Biochemist: The surface this nanobody covers is a patch of helices and adjoining loops on an HTH araC/xylS-type domain-containing protein from Alphaproteobacteria.

The target sequence is: MNSPTSLLPDIEDLMPDVERAQQYIGAHLDDAMTVGDVAAAAGVAHRTLYKHFHDTRGTSPMRYARDCRFAEVREALLQACPQDTVTTIAVQWGFCHLGRFSVEYRRRYGERPSETLRRGCPA

The starting nanobody, numbered sequentially along its chain, is: QVQLVESGGGLVRTGGSLRLSCAASGSIFGAYRMKWYRQAPGLQREWIATISGRGRTTYASSVEGRFTGSRENEETVYLYLNNLEPEDTAVYYCEVFVVEDIRHYWGQGTQVTVSS

This is the structural model for those sequences.
């Protein structure tokens, strides 16, 4: 009988389907991504993915992906070149509705995306 | 904790070539996208290339056609610098986004110096 408990990291860190889902999400943030794609990469059904992701991260897989995309957009705005725009950067990370994106961006970071861009690429 | 180490920088003559590498260590459990940036003296840091987790590459217009990125494996990417000019003189950095942390990590950089 196998009891692999006390010699292992946190049991949450040993939930392989969530780990596979997170790795897939990270590798595809700049691409179209569906919950079906994530579930297939994790090797589980949608319902199982949602349950396990909620149990380990307290959120859904696609909400987690959105959180990652916001982090990537913010970094890209901070590192922007003179020819970059809020629109080109946001679309690169899968944001289709710039108004909704801008409202949520400001809620998360306390400034508009254009203000972050200006700091990343000063005149 | 994730650590990035860039290597392969050095002094090279105009028209020369170098291969930079970026190796990630620590809690990396998959092929994550990596970016290359450079910072020349007195200038702000400039994005130059992205190598996705799937190995797809994109480039800044300033280097397209001269620089080529590739992925060796889950932890290591390369940047091939060809037809180097004095304007390419910079510290070259790699950067990774670690999805488990929702965090960006940067290397300390490797110096590339292009002489006449």
């Amino acid at each position: 009988m196998n009891s692999p408990t006390s010699l292992l990291p946190d049991i949450e860190d040993l939930m392989p389907d969530v780990e596979r889902a997170q790795q897939y999400i990270g590798a595809h943030l700049d691409d179209a991504m569906t919950v079906g794609d994530v579930a297939a990469a994790a090797g589980v059904a949608h319902r199982t993915l949602y349950k396990h992701f909620h149990d380990t991260r307290g959120t859904s897989p696609m909400r987690y992906a959105r959180d990652c995309r916001f982090a990537e957009v913010r970094e890209a705005l901070l590192q922007a070149c003179p020819q970059d725009t809020v629109t080109t950067i946001a679309v690169q990370w899968g944001f289709c509705h710039l108004g909704r994106f801008s409202v949520e961006y400001r809620r998360r970071y306390g400034e508009r995306p254009s203000e972050t861009l200006r700091r990343g690429c000063p005149a | 904790q994730v650590q990035l180490v860039e290597s392969g920088g050095g002094l090279v003559r105009t028209g020369g070539s170098l291969r930079l590498s970026c190796a990630a260590s620590g809690s990396i459990f998959g092929a994550y996208r990596m970016k290359w940036y450079r910072q020349a003296p007195g200038l702000q840091r400039e994005w130059i290339a992205t190598i996705s987790g799937r190995g797809r590459t994109t480039y800044a217009s300033s280097v397209e056609g001269r620089f080529t990125g590739s992925r060796e494996n889950e932890e290591t990417v390369y940047l091939y610098l060809n037809n180097l000019e004095p304007e390419d003189t910079a510290v070259y950095y790699c950067e990774v986004f670690v999805v488990e942390d929702i965090r960006h990590y940067w290397g300390q950089g490797t110096q590339v110096t292009v002489s006449s």

How do they fit together?

Structural biologist: The structures and binding effects are all computed, and only experiments could confirm them. The binder's CDR1 and CDR2 reach the target's Gln23, Asp31 and Glu72. CDR3 lies against the helices bearing Gly26, Tyr64, Cys68 and Ala71, while the framework meets Glu75 and Gln79. Mutations always refer to the binder, and each mutant is compared with the reference, the best design so far.

Biochemist: What does A31P/R54N/F97L do to the starting design?

Structural biologist: The modelled interaction gets stronger, and this becomes the reference. In CDR1, Pro31 rests on the target's Ala27, where alanine had no steady contact. In CDR2, Asn54 hydrogen-bonds to Asp31, replacing the arginine's salt bridge and its contact with His28. In CDR3, Leu97 keeps Cys68 and Glu72 but gives up Leu29 and Ala71. The binder's Lys35 also pairs with Glu72. No single mutation can take the credit.

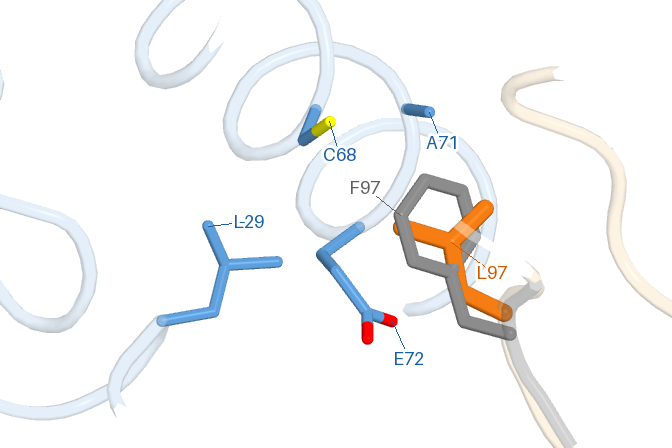
F97L beside the target's Leu29, Cys68, Ala71 and Glu72, with the old side chain gray, the new one orange and target residues blue. These views use one predicted model apiece and draw its polar contacts as dashes; the text follows the consensus of the predictions, so the two can differ.

Biochemist: And F29G/S52H/H104F, with a mutation in each CDR?

Structural biologist: It makes the modelled interaction much weaker. Gly29 retains the backbone hydrogen bond to the target's Gln23 but loses the side-chain packing. His52 bonds to Asp30, as serine did. Phe104 lies against Ala71, Glu72 and Glu75, yet cannot make histidine's hydrogen bond to the Ala71 backbone. Either loss could contribute.

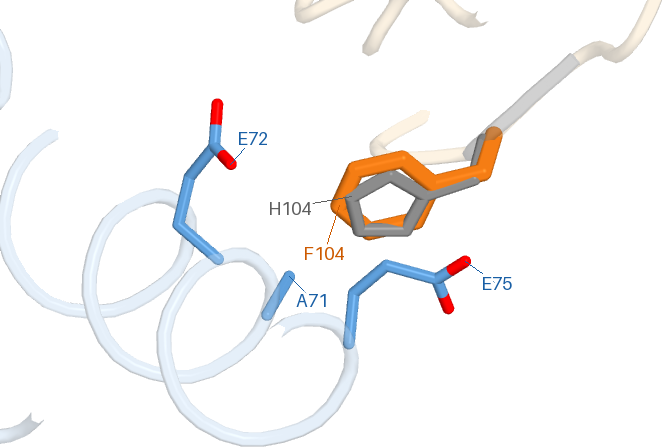
H104F with the target's Ala71, Glu72 and Glu75.

Biochemist: What about L97T alone?

Structural biologist: The modelled interaction is far weaker, and no reliable binding arrangement emerges. Leucine sits against the target's Cys68 and Glu72. Threonine is shorter, more polar and branched near the backbone, so it probably covers that surface poorly.

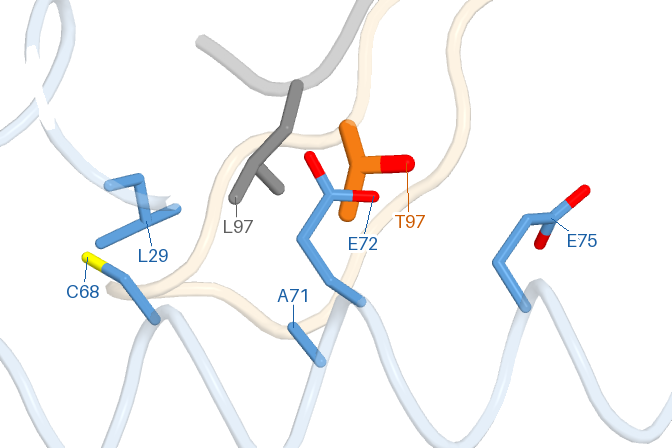
L97T placed on the reference pose, near the target's Leu29, Cys68, Ala71, Glu72 and Glu75.

Biochemist: How does R33V in CDR1 fare?

Structural biologist: The modelled interaction gets stronger, so Val33 is carried into a new reference. Arginine formed salt bridges with the target's Asp30 and Glu72 and lay against Asp30 and Trp93. Valine keeps only the packing. Meanwhile the binder's Lys35 reaches Trp93, Glu46 meets Cys81, Gly53 makes a backbone hydrogen bond with Ala27, and Glu95 is no longer close to the like-charged Glu75. A compact side chain may let the surfaces settle together, outweighing the lost salt bridges.

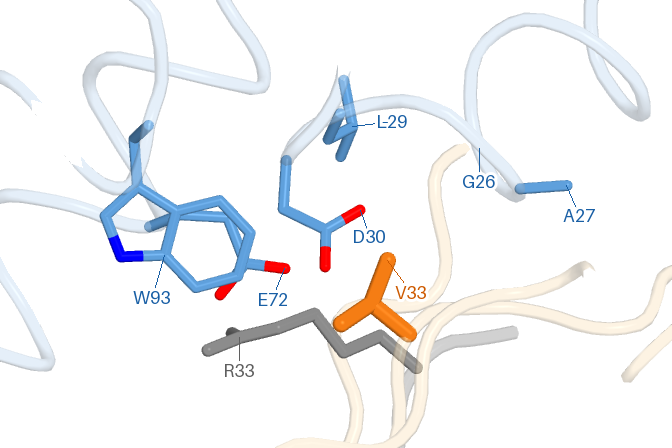
R33V among the target's Gly26, Ala27, Leu29, Asp30, Glu72 and Trp93.

Biochemist: What happens with H104K in CDR3?

Structural biologist: A much weaker modelled interaction, with no dependable pose. Histidine lies against the target's Glu72 and Glu75 and bonds to the Ala71 backbone. Lysine would seem to suit those acids, but the ring's shape and hydrogen-bond geometry apparently matter more than positive charge.

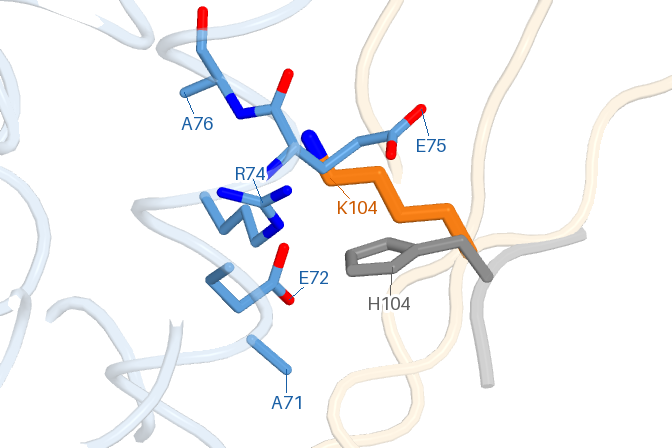
H104K overlaid on the reference pose, with the target's Ala71, Glu72, Arg74 and Glu75.

Biochemist: Take F29R/Y32W/V99L, in CDR1 and CDR3.

Structural biologist: The modelled interaction weakens sharply, and the binder's placement becomes uncertain. In the reference, Phe29 bonds through its backbone to the target's Gln23, Tyr32 covers Gln23 and Gly26, and Val99 nestles among Gln22, Gly26, Tyr64 and Cys68. Enlarging both residues over Gly26 may crowd that helix, though the new arginine could also be responsible.

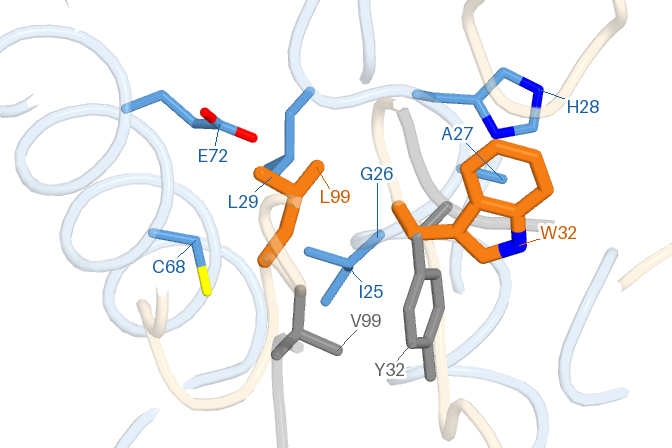
V99L and Y32W set on the reference pose, near the target's Gly26, Ala27, Leu29 and Cys68.

Biochemist: And S52E in CDR2?

Structural biologist: The modelled interaction gets much weaker, leaving no trustworthy complex. Serine hydrogen-bonds to the target's Asp30. Glutamate would bring a longer, negative side chain up to Asp30 and Asp31, so repulsion and crowding are both plausible.

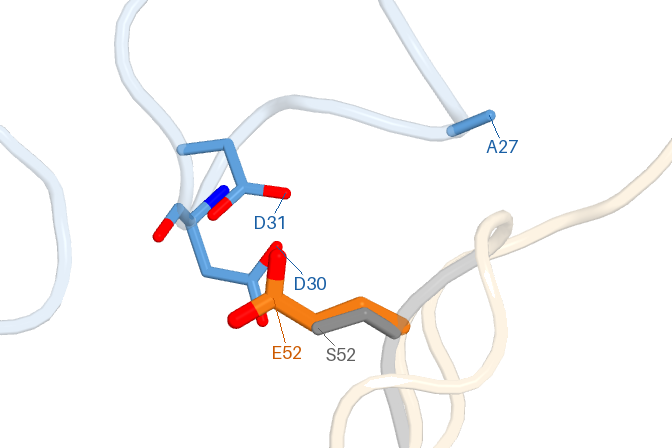
S52E superimposed on the reference pose, beside the target's Ala27, Asp30 and Asp31.

Biochemist: What does I102N do in CDR3?

Structural biologist: It greatly weakens the modelled interaction. Isoleucine rests on the target's Tyr64 and Cys68, whereas asparagine only grazes Asp67, Cys68 and Ala71. A polar amide seems a poor substitute for hydrocarbon on this largely nonpolar patch.

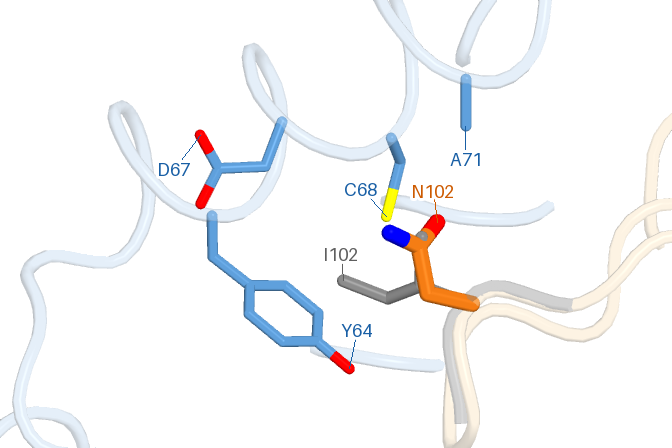
I102N with the target's Tyr64, Asp67, Cys68 and Ala71.

Biochemist: Back in CDR2, how about S52R?

Structural biologist: The modelled interaction gets weaker. Arginine does form a salt bridge with the target's Asp30, in place of serine's hydrogen bond. However, the binder's Val33 loses contact with Asp30, Arg56 loses its bond to that residue's backbone, and Gly53 loses its bond to Ala27. The charge fits, but the bulk probably displaces its neighbours.

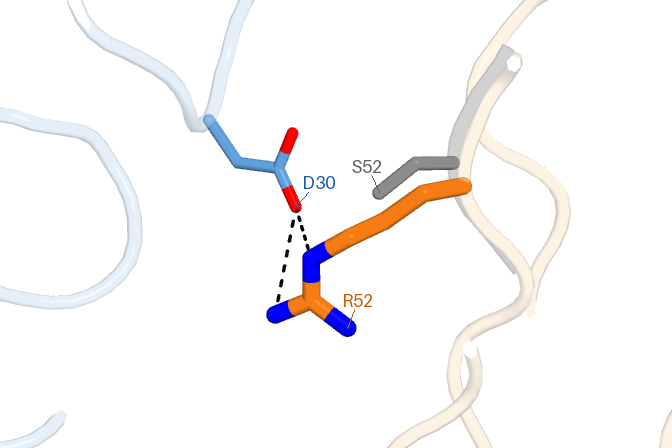
S52R next to the target's Asp30.

Biochemist: What comes of Y32P/R56E/I102V, spread over the three CDRs?

Structural biologist: The modelled interaction is much weaker, without a convincing pose. Proline removes the ring lying on the target's Gln23 and Gly26, and valine shortens the side chain on Tyr64 and Cys68. Glutamate reverses the charge of Arg56, which paired with Asp30 and Asp31. That reversal looks unfavorable, but its share is unknown.

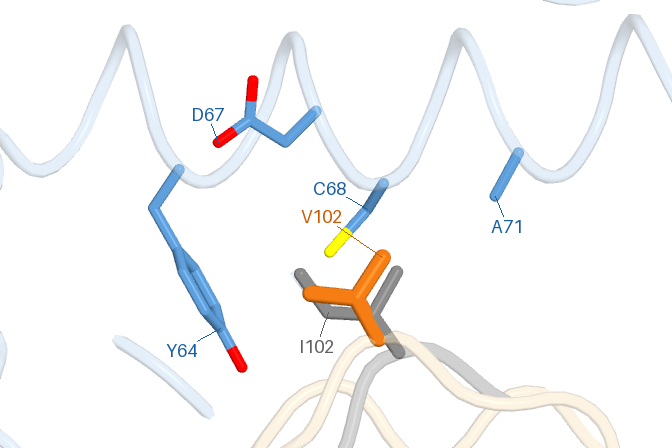
I102V with the target's Tyr64, Asp67, Cys68 and Ala71.

Biochemist: And S52A/E95P/L97Y?

Structural biologist: Far weaker in the model, with no settled arrangement. Alanine cannot make serine's hydrogen bond to the target's Asp30, and tyrosine adds bulk where Leu97 meets Cys68, Ala71 and Glu72 in the reference. Proline removes the negative charge of the binder's Glu95 near Glu72, but may distort the start of CDR3.

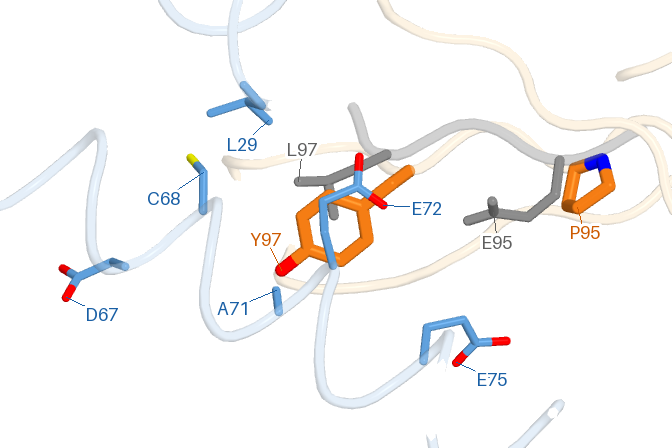
L97Y and E95P laid onto the reference pose, near the target's Cys68, Ala71, Glu72 and Glu75.

Biochemist: What about V99Y by itself?

Structural biologist: The modelled interaction becomes much weaker. Tyrosine preserves the backbone hydrogen bond to the target's Tyr64 and touches Gln22, Gln23 and Tyr64, but loses valine's contacts with Gly26 and Cys68. The binder's Tyr32 also comes away from Gln23 and Gly26, although Val33 gains Ala27. The ring seems too large for valine's niche.

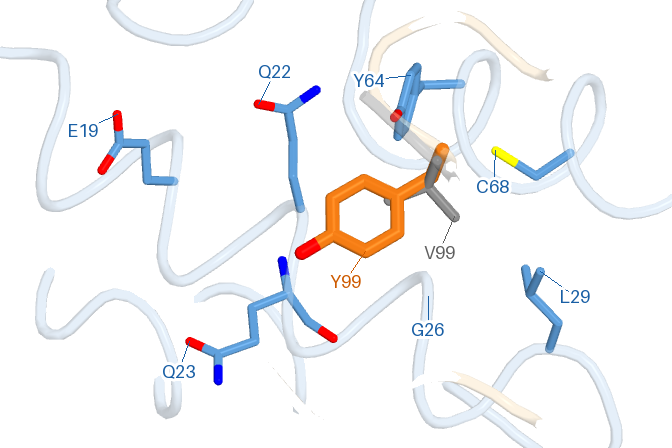
V99Y among the target's Gln22, Gln23, Gly26, Tyr64 and Cys68.

Biochemist: How does Y32R/V99G/E100R turn out?

Structural biologist: The modelled interaction weakens greatly, and no pose can be trusted. Arg32 replaces the ring on the target's Gln23 and Gly26, while Gly99 removes valine's packing altogether. Glu100 bonded through its backbone to the target's Arg57, and arginine there would bring like charges together. The effects cannot be separated.

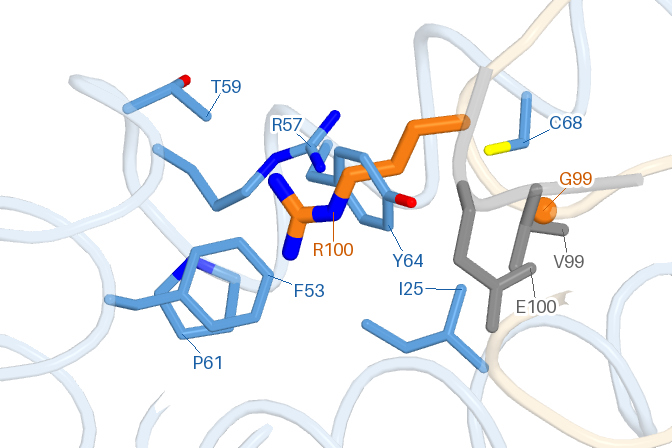
V99G and E100R placed on the reference pose, near the target's Arg57, Tyr64 and Cys68.

Biochemist: And K35L, at the end of CDR1?

Structural biologist: The modelled interaction gets far weaker, with no well-defined complex. Lysine pairs with the target's Glu72 and lies against Trp93. Leucine could offer nonpolar contact but no charge, which probably leaves Glu72 uncompensated near the binder's own Glu95.

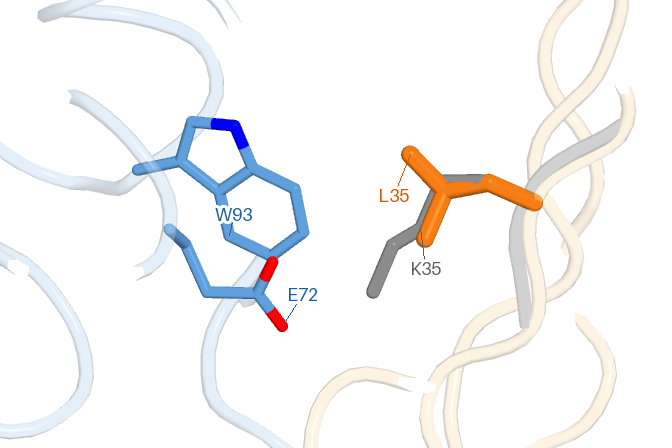
K35L overlaid on the reference pose, with the target's Glu72 and Trp93.

Biochemist: What is the effect of F29Y/R56N/H104L?

Structural biologist: A weaker modelled interaction. Tyr29 keeps the backbone bond to the target's Gln23 and adds packing there. Asn56, though, makes no steady contact, giving up arginine's salt bridges with Asp30 and Asp31. Leu104 touches only Glu75, losing Glu72 and the bond to Ala71. Those losses presumably outweigh the new contacts, which include the binder's Arg45 on Gln79.

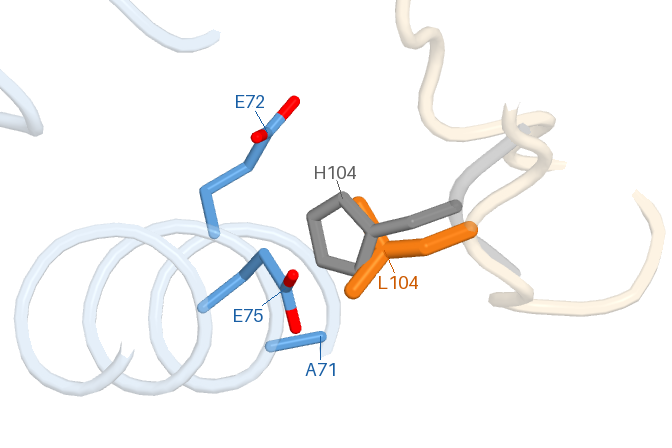
H104L beside the target's Ala71, Glu72 and Glu75.

Biochemist: How about Y32R/G53A/L97V?

Structural biologist: The modelled interaction is much weaker, and the binder finds no reliable position. Arginine again replaces the ring over the target's Gly26. Alanine adds a methyl group where Gly53 bonds to Ala27, backbone to backbone, and valine has less reach than leucine toward Cys68, Ala71 and Glu72. Any of these might spoil the fit.

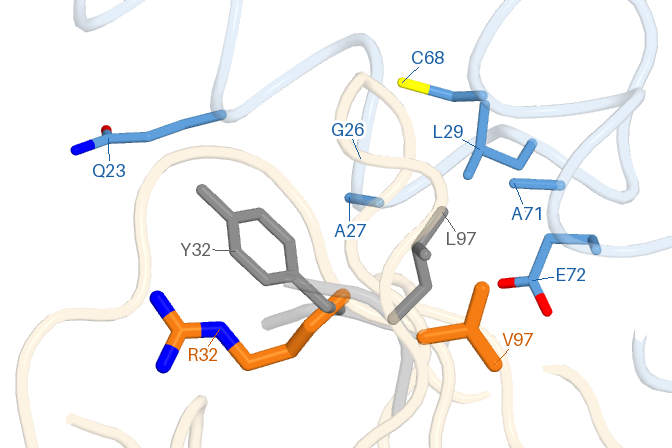
L97V and Y32R set on the reference pose, near the target's Gln23, Gly26, Cys68, Ala71 and Glu72.

Biochemist: And Y32N/L97F/E100Q?

Structural biologist: It leaves the modelled interaction far weaker. Phe97 keeps leucine's partners and adds the target's Leu29, and Gln100 retains the backbone bond to Arg57. Asn32, however, only brushes Gly26, while the binder's Phe29 loses its bond to Gln23, and Val33 and Ser52 let go of Asp30. The losses cluster in CDR1 and CDR2, which suggests a role for the missing tyrosine without isolating it.

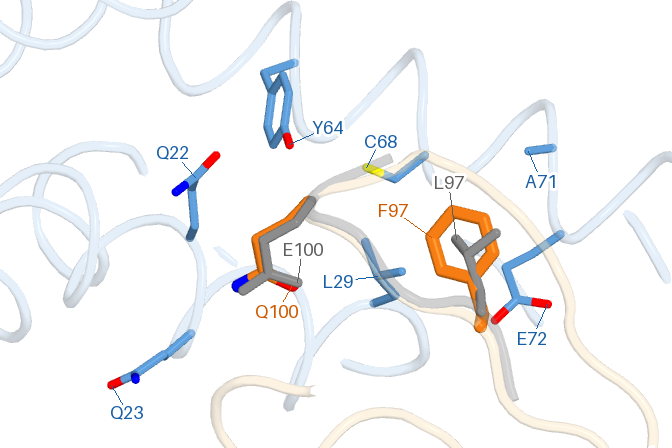
L97F and E100Q with the target's Gln22, Leu29, Tyr64, Cys68, Ala71 and Glu72.

Biochemist: What does G53V/R56T/H104N give?

Structural biologist: A much weaker modelled interaction and no credible pose. Valine adds bulk where Gly53 approaches the target's Ala27, threonine cannot form salt bridges with Asp30 and Asp31, and asparagine lacks the ring that lay on Glu72 and Glu75. Which matters most is unresolved.

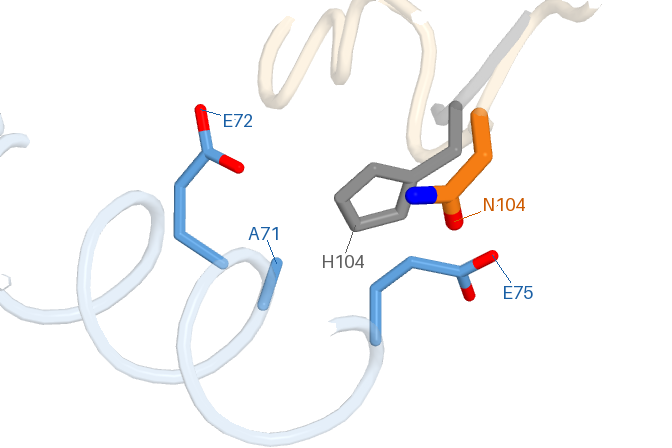
H104N laid onto the reference pose, with the target's Ala71, Glu72 and Glu75.

Biochemist: Which design is best overall?

Structural biologist: The one carrying A31P/R33V/R54N/F97L. Its modelled interaction is much stronger than the starting design's, and its interface is predicted with confidence, although Pro31 and Asn54 make no steady target contact there.

Its sequence is: QVQLVESGGGLVRTGGSLRLSCAASGSIFGPYVMKWYRQAPGLQREWIATISGNGRTTYASSVEGRFTGSRENEETVYLYLNNLEPEDTAVYYCEVLVVEDIRHYWGQGTQVTVSS

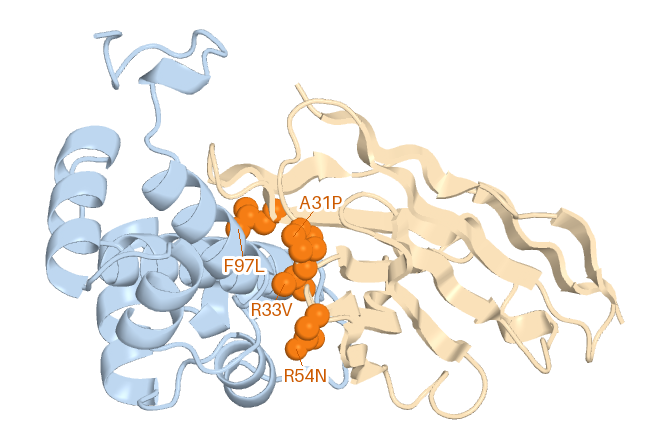
The whole final complex, with the target pale blue, the binder pale orange and the side chains that differ from the start as orange spheres.

Biochemist: So what does this target want from a binder?

Structural biologist: The predictions favor close-fitting nonpolar side chains in CDR3: Leu97, Val99 and Ile102, gathered around the target's Cys68 and extending to Gly26, Tyr64 and Ala71. They favor compact valine over arginine at binder position 33, Lys35 to pair with Glu72, a small hydrogen-bonding Ser52 against Asp30, and His104 to bond with the Ala71 backbone. Single mutations support each of those positions.

The case for the binder's Tyr32 over Gly26, Gly53 against Ala27 and Arg56 at Asp30 and Asp31 rests on their contacts and on combined mutations, so it is less certain. Framework Tyr37 and Trp106 cover Gln79 but are never varied.

The predictions disfavor small polar residues at binder positions 97 and 102, a large ring at 99, long charged side chains at 52 and loss of the charge at 35. Despite the target's many acidic residues, adding positive charge at 52 or 104 weakens the modelled interaction, so a charged side chain seems useful only where its shape also fits.